# Designing a minibinder for the ribonuclease P protein

The target is the ribonuclease P protein component from Burkholderiaceae.

Target sequence: MKSSRIAELLKTRPATNGCWALYLEASINQQQPELGLAIAKKLAKRAVDRNKLKRLSRELIKSPAFGSKRDCVVKLRQAIGKNTQGKLRKHEQNTLRERLMELVHAAN

Starting binder: GVEVDEDFKSKDEVLEFLLKKAKNSKEFEKIFNLIQTSGKAKVELSKSDFEIMLEIWEMMYNDDFEVDSQ

All structures and mutation effects described here come from computer prediction, not measurement.

## D12P and M60L

Binder Asp12, in helix 2, rests on target Ser4 near the like-charged Glu8, while binder Met60, in helix 4, grazes Ile6. Do proline and leucine improve on them?

Result: Predicted affinity rises, and this variant becomes the template, the design that new mutations build on. Pro12 still touches Ser4, and Leu60 has no stable contact. Removing charge repulsion may help, though either mutation could be responsible.

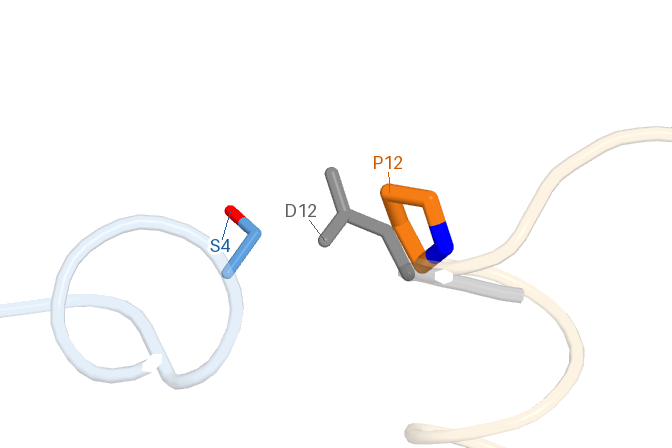
D12P beside target Ser4, with the old side chain gray, the new one orange and target residues blue. In every panel, a dashed line is a polar contact in that particular model; only those that persist from model to model count as bonds in the text.

## E16H and I56L

Binder Glu16, in helix 2, hydrogen-bonds to target Ser3. Binder Ile56, in helix 4, lies against Ile6, Ala7 and Leu10 of a target helix. Can histidine and leucine stand in?

Result: A far weaker binder is expected, with no reliable placement on the target. The lost hydrogen bond or leucine's different branching could be the cause.

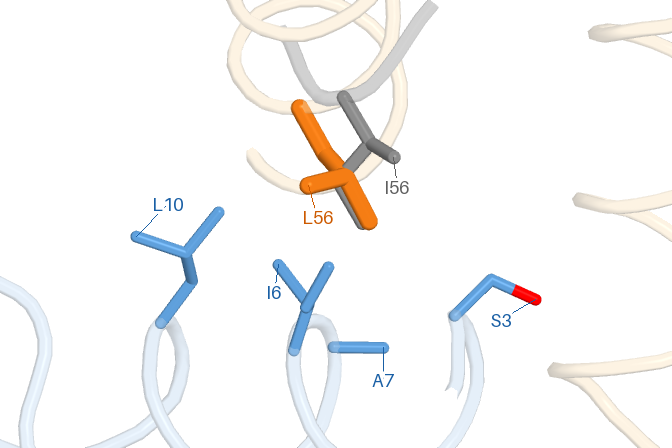
I56L with target Ser3, Ile6, Ala7 and Leu10.

## L15M and I56P

Binder Leu15, in helix 2, touches target Ser3. What happens when it becomes methionine and Ile56, on the target helix, becomes proline?

Result: Predicted affinity falls sharply, and the binding position is uncertain. Proline lacks a backbone NH and may disrupt helix 4, but its effect is not isolated.

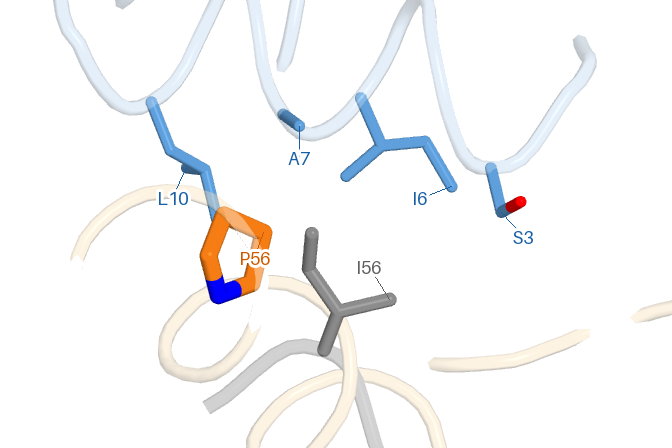
I56P laid onto the template's pose, with target Ser3, Ile6, Ala7 and Leu10.

## E55A and D64L

Binder Glu55, in helix 4, touches target Leu10 and forms a salt bridge with Lys75. Asp64, in the binder's tail loop, contacts Ala40 and hydrogen-bonds to the backbone of Ile39 and Lys41. Can nonpolar residues replace both acids?

Result: The variant is expected to bind much more weakly, and no dependable complex emerges. Losing negative charge probably hurts against this lysine- and arginine-rich surface.

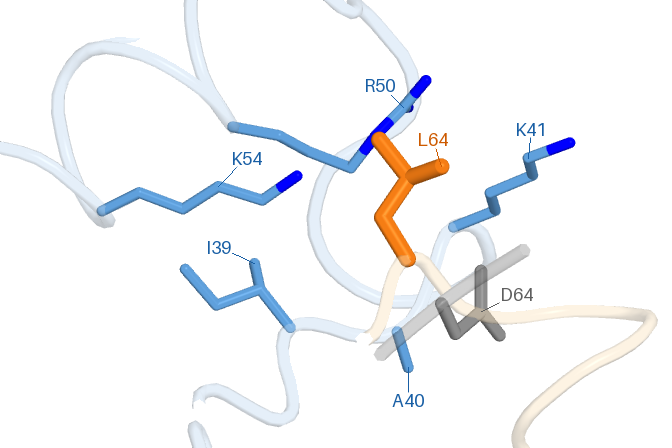
D64L with target Ile39, Ala40, Lys41, Arg50 and Lys54.

## S48R and I56V

In helix 4, binder Ser48 makes no lasting contact, while Ile56 covers target Ile6, Ala7 and Leu10. How do a longer arginine and a shorter valine fare?

Result: Predicted affinity rises, making this the template. Arg48 brushes target Leu10 and Lys11. Val56 keeps Ile6 and Ala7, while binder Met59 picks up Leu10. Valine may let the helices nestle together, although arginine could also contribute.

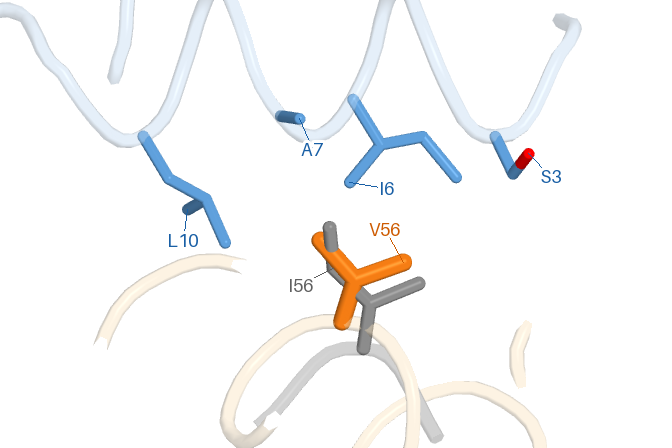
I56V with target Ser3, Ile6, Ala7 and Leu10.

## D63I and Q70V

In the binder's tail, Asp63 touches target Ala40 and Gln70 touches Pro33. Does making both hydrophobic help?

Result: A weaker binder is expected. Yet Ile63 adds target Ala38, and Val70 gains Glu34, Leu35, Ile61 and a backbone hydrogen bond to Pro33. These contacts do not explain the decline; the lost negative charge might.

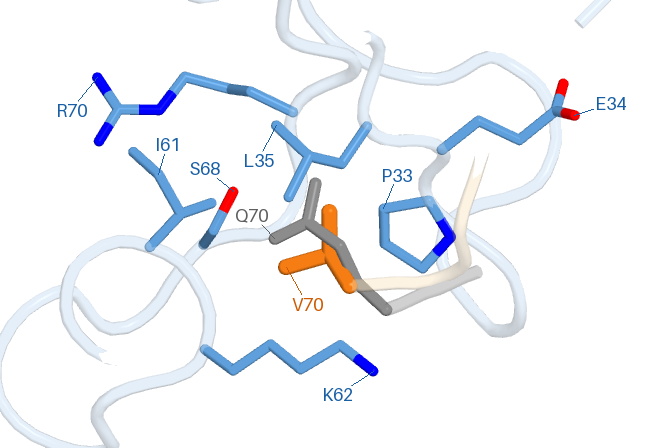
Q70V near target Pro33, Glu34, Leu35 and Ile61.

## P12T and V67S

Binder Pro12 sits on target Ser4, and Val67, in the tail, on Met1. What do two small hydroxyl-bearing side chains do here?

Result: Predicted affinity goes up, and the template takes both mutations. Thr12 stays on Ser4, while Ser67 keeps Met1 and hydrogen-bonds to its backbone. That bond is a plausible but unproven source of the gain.

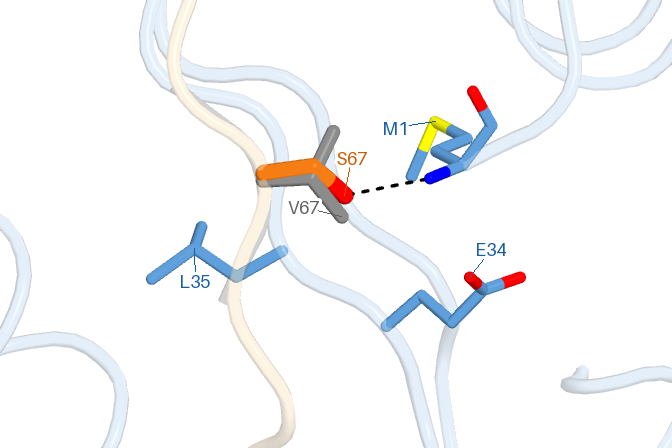
V67S with target Met1, Glu34 and Leu35.

## E16Q and I52F

Binder Glu16 now only skims target Ser3. Binder Ile52, in helix 4, meets Ala7 and Lys11. Will glutamine and phenylalanine fit?

Result: Predicted affinity drops steeply, leaving no trustworthy pose. The ring may crowd the target helix, but Glu16 could matter too, since both variants replacing it fare badly.

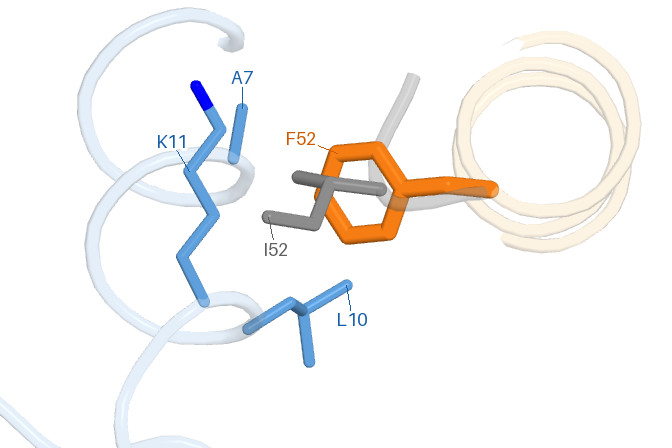
I52F with target Ala7, Leu10 and Lys11.

## L60F and D64V

Binder Leu60 lightly touches target Ser3 and Ile6. Asp64 now lies against Lys41 and forms salt bridges with Arg50 and Lys54. What follows from phenylalanine and valine?

Result: This is expected to be a much weaker binder. Phe60 settles on Ser3 and Ile6, and Val64 touches Ile39, but the salt bridges disappear. Their loss is a likely cause, though the larger ring may share the blame.

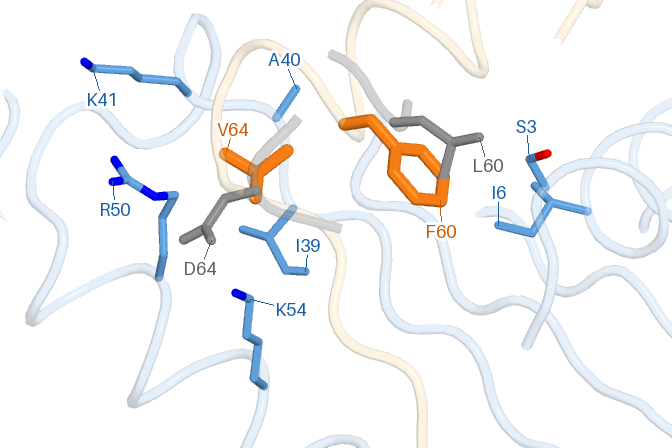
D64V and L60F with target Ser3, Ile6, Ile39, Lys41, Arg50 and Lys54.

## F65K and Q70M

In the tail, binder Phe65 covers target Ile6 and the strand residues Gly36, Leu37 and Ala38. Gln70 now hydrogen-bonds to the backbone of Pro33, Glu34 and Arg70. Can lysine and methionine take over?

Result: Predicted affinity falls. The binder shifts, and neither new residue holds a contact. A charged lysine probably suits the nonpolar patch poorly, and methionine cannot reproduce glutamine's side-chain hydrogen bonds.

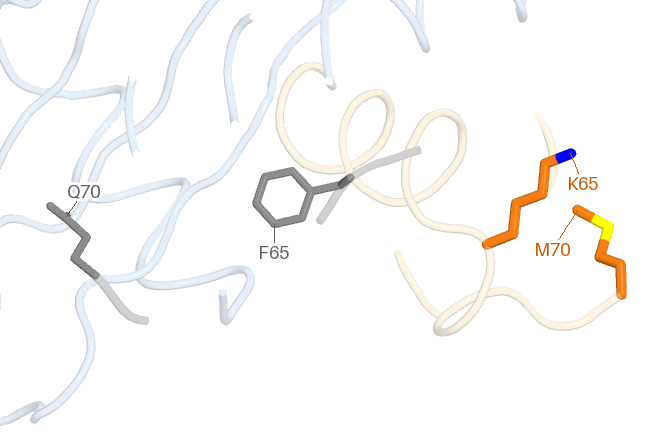
Q70M and F65K, with the old binder laid onto the new pose and no target residue close enough to draw.

## D64Q

Binder Asp64 pairs with target Arg50 and Lys54. Is a polar but neutral glutamine enough?

Result: A weaker binder is predicted. Gln64 still touches Lys41 and Arg50 but forms no salt bridge. This single mutation suggests that the charge matters, consistent with the leucine and valine variants.

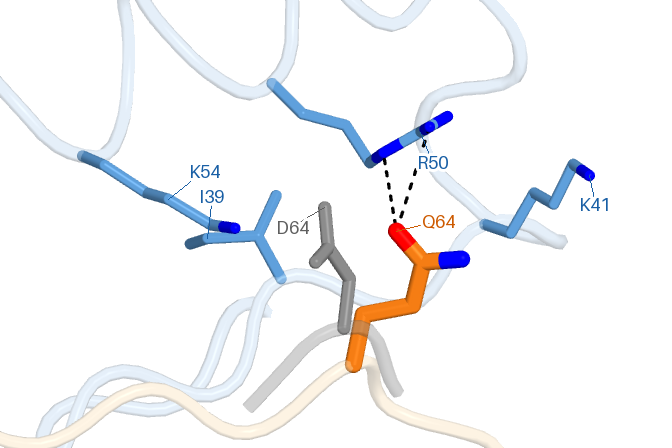
D64Q with target Ile39, Lys41, Arg50 and Lys54.

## T12Q

Binder Thr12 rests on target Ser4. Is glutamine's longer reach useful?

Result: Predicted affinity declines, even though Gln12 keeps Ser4 and adds a hydrogen bond to Ser3. The contacts offer no explanation; perhaps this spot prefers compact, neutral residues such as threonine and proline.

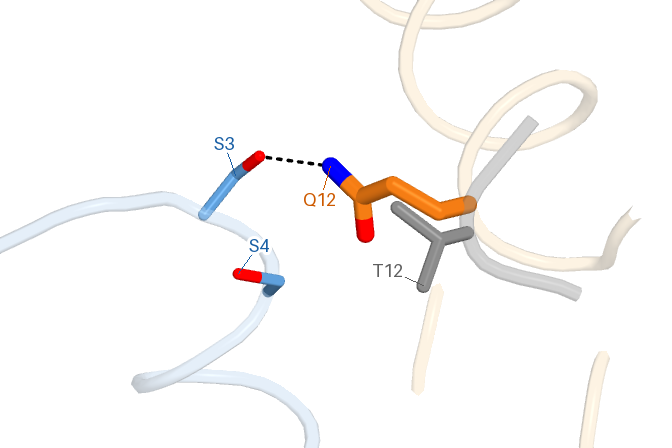
T12Q with target Ser3 and Ser4.

## V56F

Binder Val56 sits against target Ser3, Ile6 and Ala7. What does an aromatic ring do there?

Result: Predicted affinity plunges. Phe56 reaches Leu10 as well, but binder Leu15 loses Ser3, and Ile52 loses Ala7 and Lys11. The ring seems to wedge the helices apart.

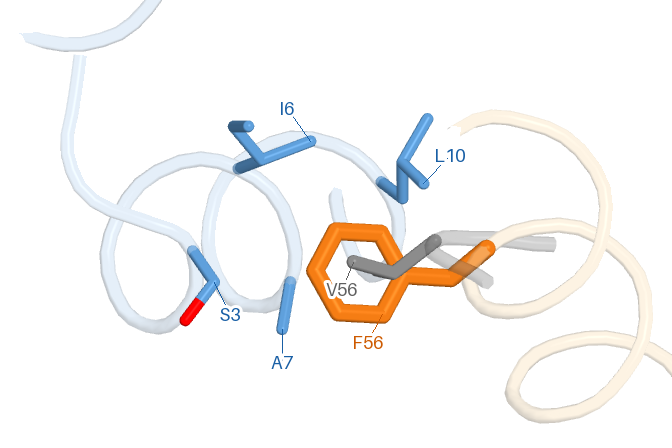
V56F with target Ser3, Ile6, Ala7 and Leu10.

## E55F and Q70I

Binder Glu55 pairs with target Lys75 beside Leu10, and Gln70 hydrogen-bonds to the target backbone around Glu34. Can hydrophobic packing substitute?

Result: The expected binding is far weaker. Phe55 touches Leu10 and Lys75 without a salt bridge. Ile70 keeps its packing and backbone bond to Pro33 but loses the bonds to Glu34 and Arg70. Either polar loss could be responsible.

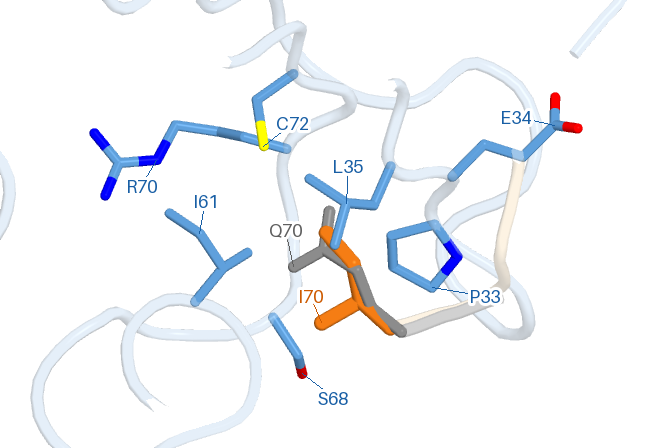
Q70I near target Pro33, Glu34, Leu35, Ile61 and Arg70.

## D68P

Binder Asp68, in the tail, makes a backbone hydrogen bond with target Leu35 and a salt bridge with Lys62. What if it becomes proline?

Result: A stronger binder is expected, and it becomes the template. Pro68 gives up both bonds but lies against Leu35, Leu37 and Arg58. Its ring probably suits this leucine-lined surface and may stiffen the tail. Nearby, binder Asp64 returns to a backbone bond with Ile39 and moves off Arg50.

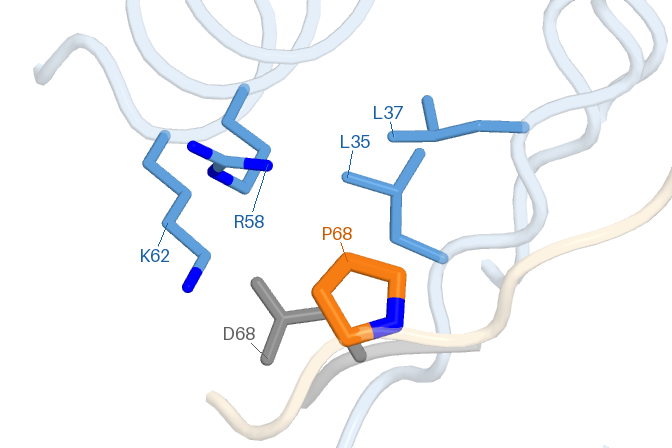
D68P with target Leu35, Leu37, Arg58 and Lys62.

## E55D

Binder Glu55 touches target Leu10 while pairing with Lys75. Does a shorter acid serve equally well?

Result: Predicted affinity falls a long way. Asp55 keeps the salt bridge but loses Leu10, and binder Thr12 leaves Ser4. Charge alone appears insufficient, so glutamate's length, and perhaps its greater helix preference, matter too.

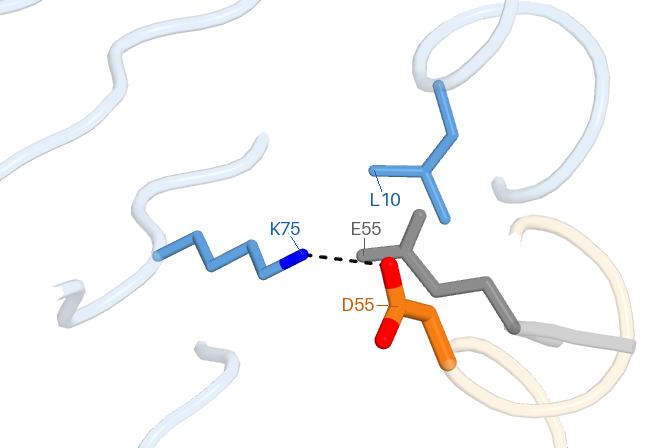
E55D with target Leu10 and Lys75.

## V56Y and F65I

Binder Val56 faces target Ser3, Ile6 and Ala7, while Phe65 now spans Met1, Ile6, Gly36, Ala38 and Val73. Can tyrosine and isoleucine fill these places?

Result: A far weaker binder is predicted, with no reliable docking position. Tyrosine probably crowds position 56 as phenylalanine does, and isoleucine may cover the patch at 65 less well.

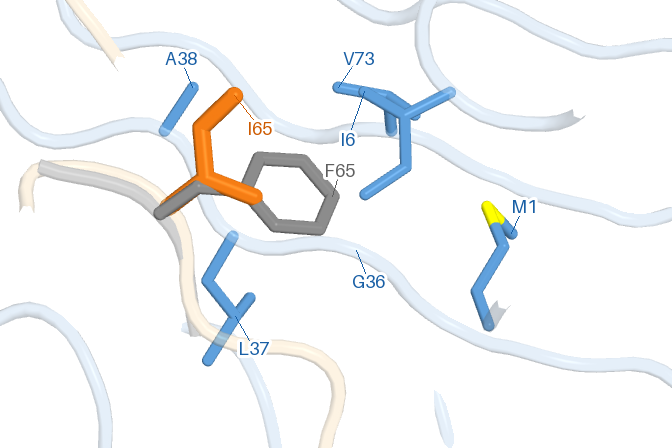
F65I with target Met1, Ile6, Gly36, Leu37, Ala38 and Val73.

## What this target wants from a binder

The best design is the D68P template, which carries D12T, S48R, I56V, M60L, V67S and D68P. Its interface is modelled with confidence, and its predicted affinity is far above that of the starting binder.

Best design: GVEVDEDFKSKTEVLEFLLKKAKNSKEFEKIFNLIQTSGKAKVELSKRDFEIMLEVWEMLYNDDFESPSQ

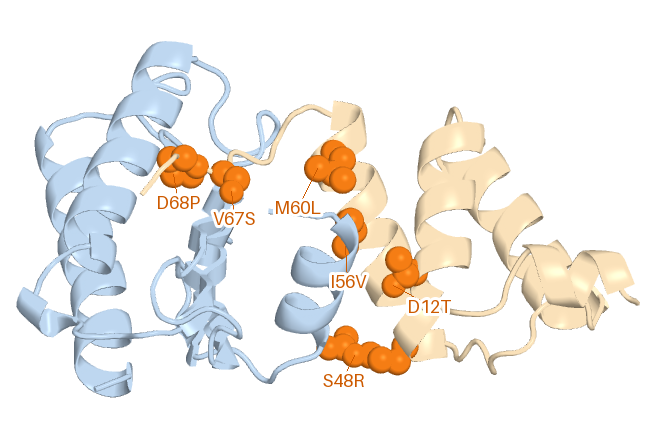
The whole final complex, with the target pale blue, the binder pale orange and side chains that differ from the start as orange spheres.

Against the target helix from Ser3 to Lys11, the predictions favor modestly sized binder side chains: threonine at 12, leucine at 15, isoleucine at 52 and, especially, a small branched residue such as valine at 56. Binder position 55 needs glutamate, which both touches target Leu10 and pairs with Lys75.

Along the target strand and loop from Leu35 to Lys41, they favor a tail that makes backbone hydrogen bonds. Binder Asp64 supplies negative charge, Phe65 covers the nonpolar patch, Ser67 bonds to target Met1, and Pro68 rests on the leucines. Binder Glu66, never varied, pairs with target Lys54 and Arg58. The support for Leu15, Ile52, Phe65 and Ser67, and for keeping Glu16 and Gln70, comes only from paired mutations.

The predictions argue against bulky rings at 56, shortening or neutralizing Glu55, and removing the charge at 64. Extra contacts alone do not ensure higher predicted affinity, and a salt bridge can be worth trading for a closer fit, as at 68.